Interviewer: The target is a DUF1642 domain-containing protein from Lactobacillaceae.

Target sequence: MPDDLPVIPMAAGDEIEIAKMRGQSIIELLEPLYSTDTLKTSQSVTGVWTWAVDHSDTFARAWLLGVWRVEETGEIVKLEAEK

Starting nanobody, numbered sequentially: QVQLVESGGGLVQAGGSLRLSCAASGRNYRIGSMGWFRQAPGKEREFVAVVNRSGGRTDYAHSVKGRFTISRDNAKNTVYLQMNSLKPEDTAVYYCAVIARDEGGNAKLYWGQGTQVTVSS

Structure prediction before any mutation:
């Protein structure tokens, strides 16, 4: 179980936390990956979306599971489900 | 447990400004993302603004973008909401919210008690 966790950058974990706090759906979480305006500008601005383009399955798994390992620190984060 | 203390609400004329503050504390917890929500009478609570742990990532509801600014002071674990160009439609109880992580890695959303903001014509 812990050894099968998605490993994501801290910045990606921050995006998951923010989206959950906002009550957003996975479609909204992933919008920067498929928005035309975001694709035109994101490569020059943020590294997390460059990572996310190449690791979208891992990013989505972390969102769905609500649990992931932070790449930079090795720490495991478990985001409590809000019903 | 995590405790949140909000302040800075009040009555202000349309076009005016207010600054809300929320101090977060908790032994054996690390404060992560912090944000503001609001609830007007008879409406559902809605998102206003959020800032990540470092302060480098912010986001806003469309209705407040350009008028409100969220910031944080990590030395004090305090989040601020600078509200400019206030409109009567901004009248609501404003709630501070934080994600805090315990030593086991369990992250949970905590809510403040709310502070009233009233914007008169």
């Amino acid at each position: 179980m812990p050894d099968d966790l998605p490993v994501i950058p801290m910045a990606a974990g921050d995006e998951i936390e923010i989206a959950k706090m906002r009550g957003q759906s996975i479609i909204e979480l992933l919008e920067p990956l498929y928005s035309t305006d975001t694709l035109k500008t994101s490569q020059s601005v943020t590294g997390v979306w460059t990572w996310a383009v190449d690791h979208s399955d891992t990013f989505a798994r972390a969102w769905l599971l609500g649990v992931w390992r932070v790449e930079e620190t090795g720490e495991i984060v478990k985001l409590e489900a809000e019903k | 447990q995590v405790q949140l203390v909000e302040s800075g609400g009040g009555l202000v004329q349309a076009g005016g400004s207010l600054r809300l503050s929320c101090a977060a504390s908790g032994r054996n917890y690390r404060i992560g993302s912090m944000g503001w929500f609001r609830q007007a009478p008879g409406k559902e609570r809605e998102f206003v603004a959020v800032v990540n742990r470092s302060g480098g990532r912010t986001d806003y509801a469309h209705s407040v973008k350009g008028r409100f600014t969220i910031s944080r002071d990590n030395a004090k674990n305090t989040v601020y909401l600078q509200m400019n160009s206030l409109k009567p439609e901004d009248t609501a109880v404003y709630y501070c919210a934080v994600i805090a992580r315990d030593e086991g890695g369990n992250a949970k959303l905590y809510w403040g008690q709310g502070t009233q903001v009233t914007v008169s014509s």

Designer: Every structure here, and every rise, fall or lack of change in binding, is computed rather than measured.

Interviewer: What does S33R+D59V+N106K do in the first round?

Designer: It is predicted to diminish binding sharply, so the starting nanobody remains the working design. No reliable bound arrangement emerges. D59V removes a CDR2 salt bridge to target R22, S33R puts a long side chain where serine just grazes the target helix, and N106K brings a positive charge near target K78. Any of these could be responsible.

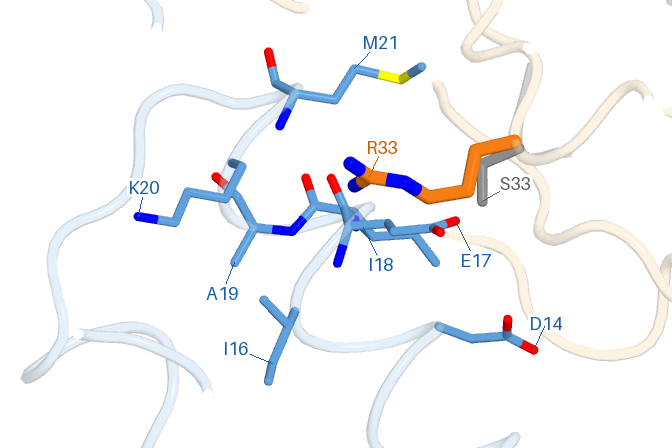
S33R, overlaid on the earlier pose near target E17, I18 and M21, with the old side chain gray, the new one orange and target residues blue. Throughout, dashed lines are the polar contacts of just the one model drawn; a bond that most other predictions lack is treated as absent in the text.

Interviewer: And K108Y, in CDR3?

Designer: Predicted binding is essentially unchanged, so lysine stays. Both side chains rest against target E80. The tyrosine also reaches target K83, as does binder Y110, while binder R57 loses its packing on target E15. The gains and the loss may cancel.

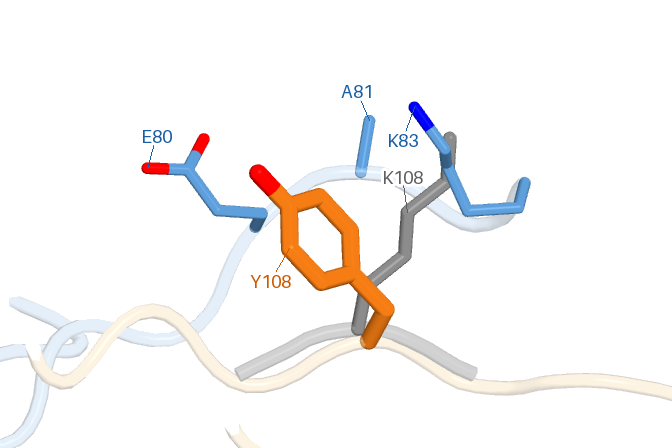
K108Y beside target E80, A81 and K83.

Interviewer: What about A107E?

Designer: It is predicted to leave binding about level and is not kept. Like alanine, the glutamate makes backbone hydrogen bonds to target K78 and E80 and touches L79. It adds contact with target V77 and E17, but repulsion from the similarly charged E17 may offset that.

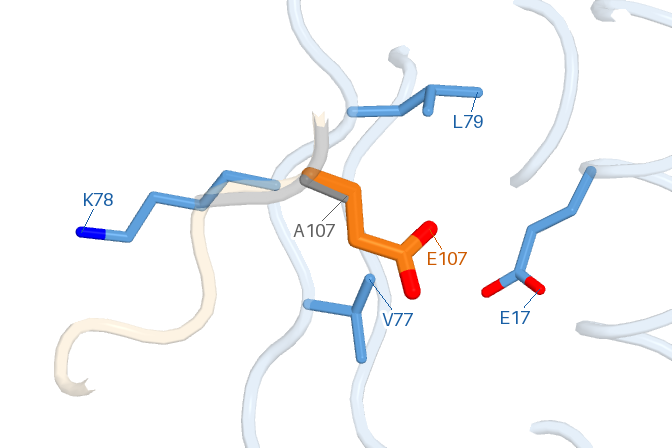
A107E among target E17, V77, K78 and L79.

Interviewer: How does L109N fare?

Designer: This substitution is predicted to boost binding, and it enters the working design. The CDR3 asparagine lies against target M21, as leucine did. Elsewhere, binder S33 now touches target I18, and binder A97 touches M21. The benefit may therefore be indirect, with the nanobody settling more closely on the helix.

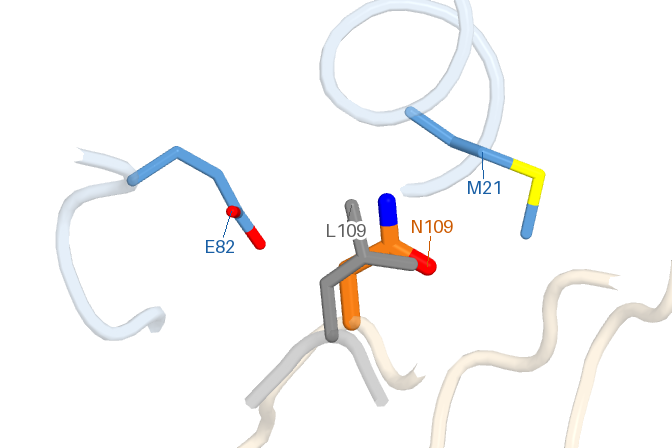
L109N with target M21 and E82.

Interviewer: What happens with N109K?

Designer: The prediction shows no real change in binding, so asparagine remains. Lysine keeps the contact with target M21, hydrogen-bonds to its backbone and forms a salt bridge with target E82. Binder S33 also gains hydrogen bonds to target E17. However, the S33 and A97 packing from the previous round disappears, so this looks like an even trade.

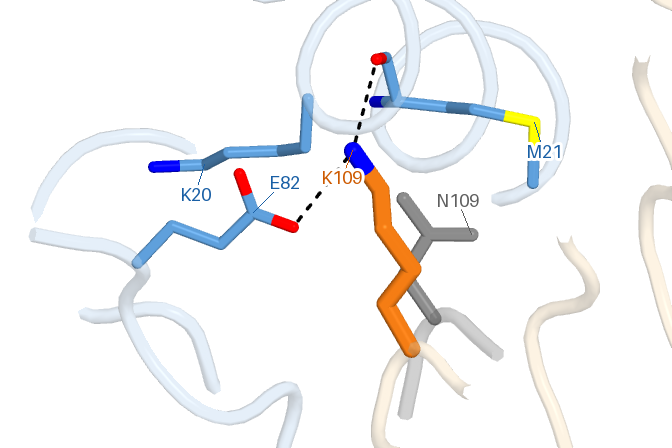
N109K near target K20, M21 and E82.

Interviewer: And G105E, also in CDR3?

Designer: That is predicted to diminish binding and is discarded. Glycine's backbone hydrogen-bonds to the backbone of K78 in the target strand, whereas glutamate makes no lasting contact. Binder R101 also loses its hold on target E17 and V77. The loop seems to shift, and new contacts with target I76 and K78 apparently fail to compensate.

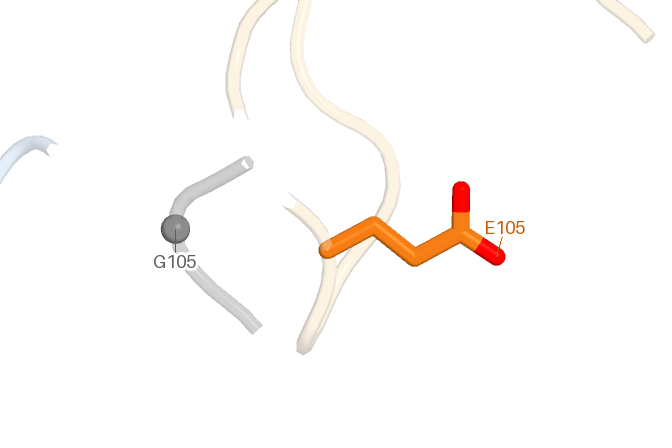
G105E, with the old binder overlaid on the new pose and no target residue close enough to show.

Interviewer: What does S33P do in CDR1?

Designer: Proline is predicted to boost binding and joins N109 in the working design. Serine packed only against target I18, while proline fits against D14, E17 and I18. Binder R53 also gains a backbone hydrogen bond to D14. The compact ring probably suits this patch of helix, and it may stiffen the binder's backbone too.

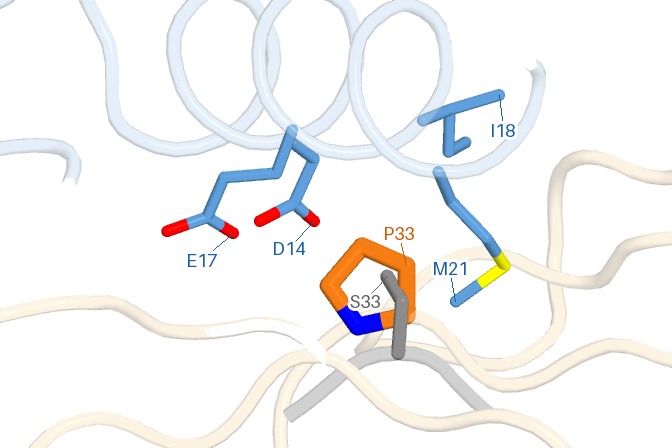
S33P facing target D14, E17, I18 and M21.

Interviewer: How does K108Y do with that proline present?

Designer: Binding is predicted to hold steady, and lysine again stays. Tyrosine keeps the contact with target E80 and, along with binder N109 and Y110, engages K83. Meanwhile, binder R53 loses its backbone bond to target D14. Extra contact with the target's very end, which may be mobile, brings no net gain.

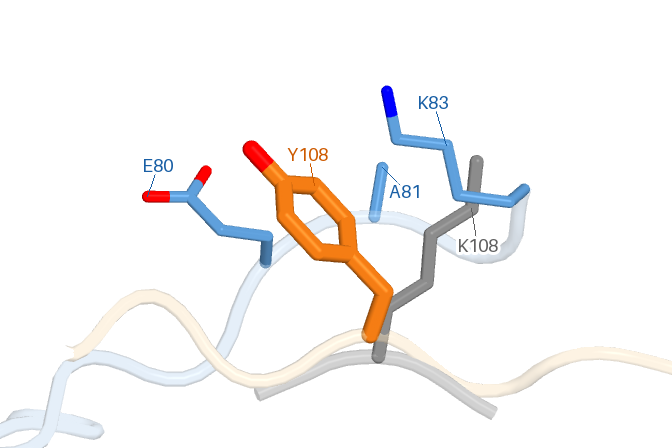
K108Y alongside target E80, A81 and K83.

Interviewer: And A107V?

Designer: Its predicted effect on binding is negligible, so alanine stays. Valine adds packing against target E17 and K78 and still touches L79, but of the backbone bonds it keeps only the one to K78. Binder R53 picks up target M10, while binder P33 loses E17. Contacts seem to be redistributed without improving the fit.

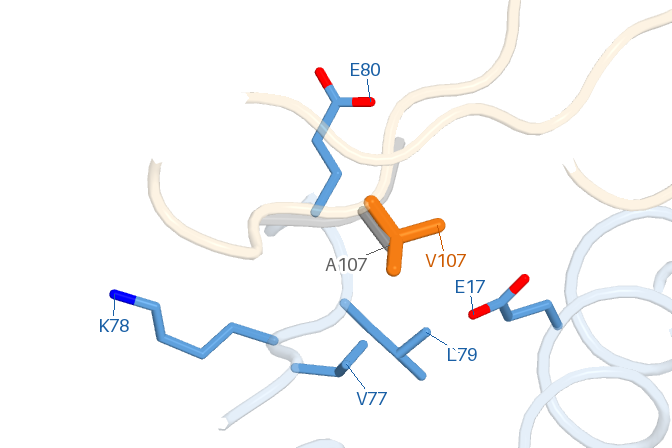
A107V with target E17, V77, K78, L79 and E80.

Interviewer: What comes of G35W+N52Y+G105D?

Designer: Together they are predicted to diminish binding severely, and none is kept. The complex has no dependable pose. Binder G35 only skims target M21, and binder N52 skims D14 and I18, so large rings could crowd the helix. G105D also echoes the unfavorable glutamate at that position. Their effects cannot be separated.

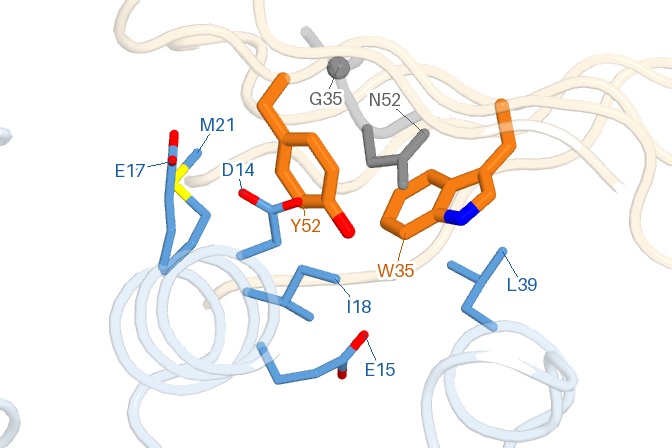
N52Y and G35W near target D14, E15, E17, I18 and M21.

Interviewer: What about P33F?

Designer: Phenylalanine is predicted to diminish binding greatly, so proline stays. The new ring touches target D14 and I18 but loses E17. Binder R53 also loses its backbone bond to D14, and binder R57 and A97 lose packing on target E15 and M21. Such scattered losses suggest that its bulk pries the nanobody from the helix.

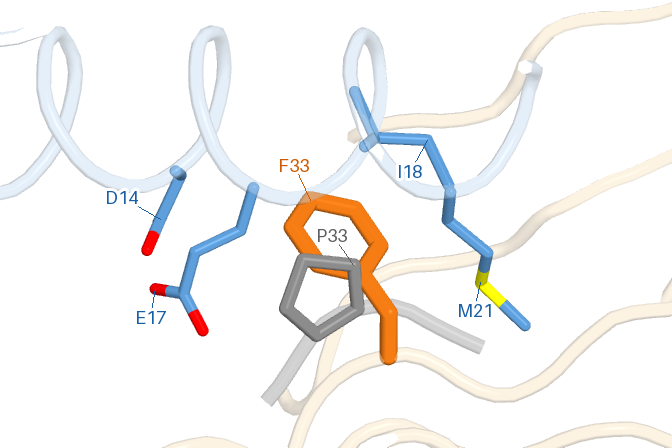
P33F against target D14, E17, I18 and M21.

Interviewer: And I99S+G105M+A107V, all in CDR3?

Designer: The combination is predicted to boost binding, and all three go into the working design. Serine gives up isoleucine's contact with target M21 but hydrogen-bonds to E17, offering that carboxylate a polar partner. Methionine keeps glycine's backbone bond to target K78 and adds packing on I76 and K78. Valine touches target E17, V77 and L79 while retaining the backbone bonds to K78 and E80. Valine alone was neutral, so the other substitutions or their interplay probably matter, but none can be singled out.

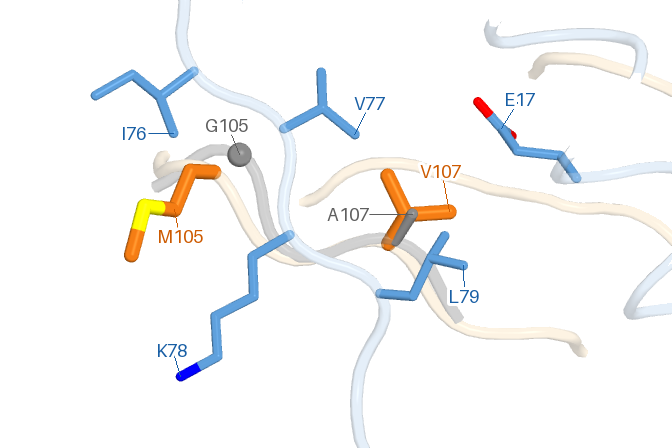
A107V and G105M along target E17, I76, V77, K78 and L79.

Interviewer: What does R53K do in CDR2?

Designer: Although it preserves the charge, it is predicted to diminish binding, and arginine stays. R53 forms salt bridges with target D14 and E17, packs on D14 and bonds to it through the backbone. Lysine holds no stable contact, and binder P33 loses D14 too. Arginine's broad guanidinium group can probably span both acids in a way that lysine's single amine cannot.

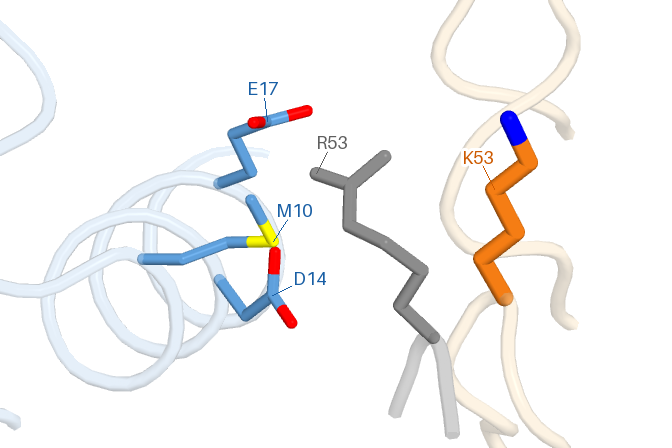
R53K near target M10, D14 and E17.

Interviewer: How about G56T+V107A+K108Y?

Designer: This set is predicted to diminish binding and is dropped. CDR2 position 56 has no consistent target contact either way, and position 108 still touches target E80. Alanine keeps the backbone bonds but gives up valine's packing on target E17 and V77. Binder R101 shifts toward those residues and away from its salt bridge with target E75. Valine may matter more in this version of the loop, but the round does not isolate it.

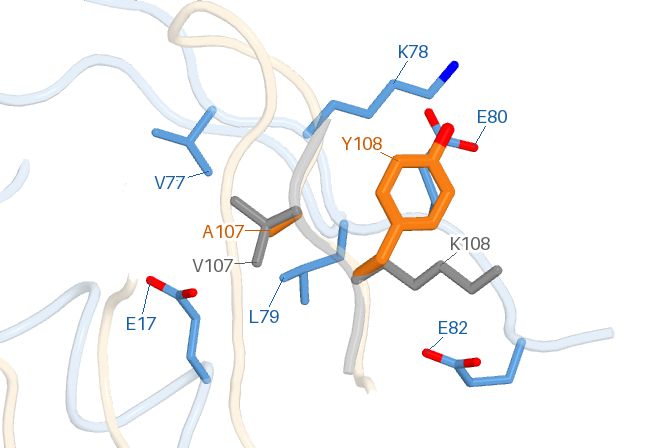
V107A and K108Y near target E17, V77, K78, L79, E80 and E82.

Interviewer: And P33S+R57N+N106G?

Designer: These are predicted to diminish binding steeply, leaving the working design as it is. No trustworthy pose is found. P33S reverses an earlier gain, R57N removes the charge behind a salt bridge to target E15, and N106G may loosen CDR3 where asparagine brushes target K78. Weakening two holds on the helix is a plausible cause, though unproven.

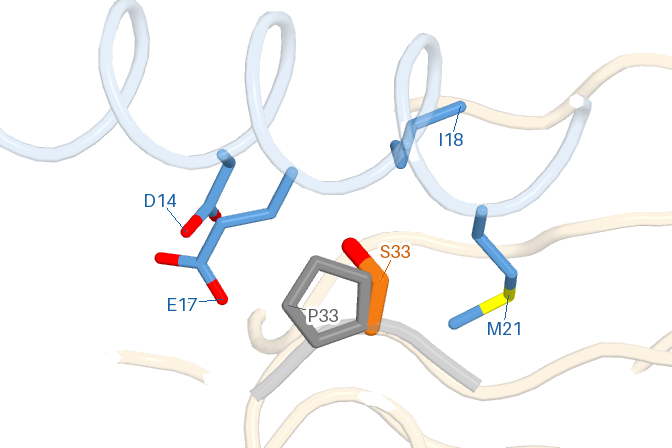
P33S, overlaid on the earlier pose, with target D14, E17, I18 and M21.

Interviewer: What happens with P33H?

Designer: Histidine is predicted to diminish binding, so proline is retained. It touches the same target residues, D14, E17 and I18, but binder R53 loses its backbone bond and packing with D14, and binder A97 loses target M21. As with phenylalanine, a larger ring appears to disturb the surrounding contacts.

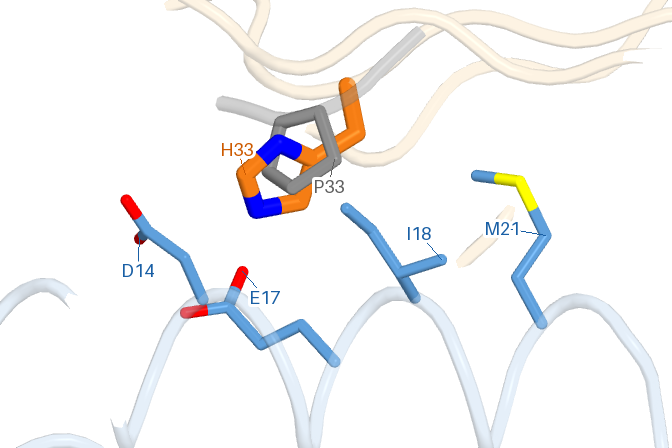
P33H beside target D14, E17, I18 and M21.

Interviewer: Which design comes out best overall?

Designer: The one carrying S33P+I99S+G105M+A107V+L109N. It is predicted to bind far better than the starting nanobody, and its interface is modelled with confidence.

Final sequence: QVQLVESGGGLVQAGGSLRLSCAASGRNYRIGPMGWFRQAPGKEREFVAVVNRSGGRTDYAHSVKGRFTISRDNAKNTVYLQMNSLKPEDTAVYYCAVSARDEGMNVKNYWGQGTQVTVSS

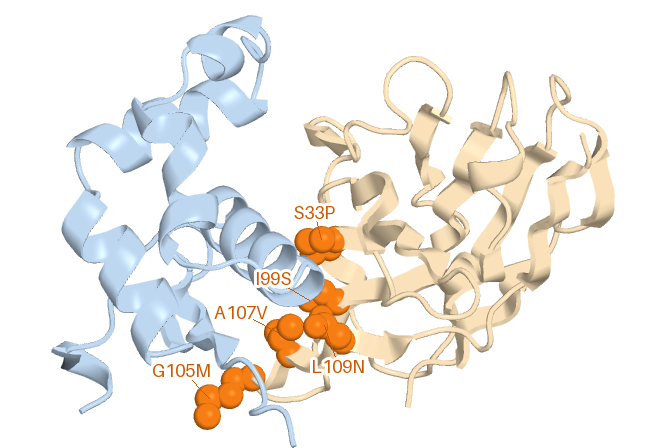
The whole final complex, with the target pale blue, the binder pale orange and side chains that differ from the start as orange spheres.

Interviewer: So what does this target want from a binder?

Designer: The predictions favor gripping both its helix, from D14 to R22, and its strand and loop, from E75 to E80.

On the helix, they favor complementary charges: binder R53 with target D14 and E17, R57 with E15, and D59 with R22. Position 53 prefers arginine to lysine, while the other two were changed only in combinations. Position 33 does best with a compact proline. Binder V50 covers target I18, framework F37 and F47 rest on R22, and F37, A97 and N109 gather around M21. At 109, asparagine is favored over leucine, and lysine does about as well.

Along the strand and loop, the best design pairs binder R30 and R101 with target E75 and keeps backbone hydrogen bonds from positions 105 and 107. Nonpolar side chains there are favored as a set with a small hydrogen-bond donor at 99, facing target E17.

The predictions argue against aromatic rings at 33 and glutamate at 105, and suggest caution about crowding positions 35 and 52. Reaching for target E82 or K83 brings no predicted gain, apparently because contacts on the helix are given up in exchange.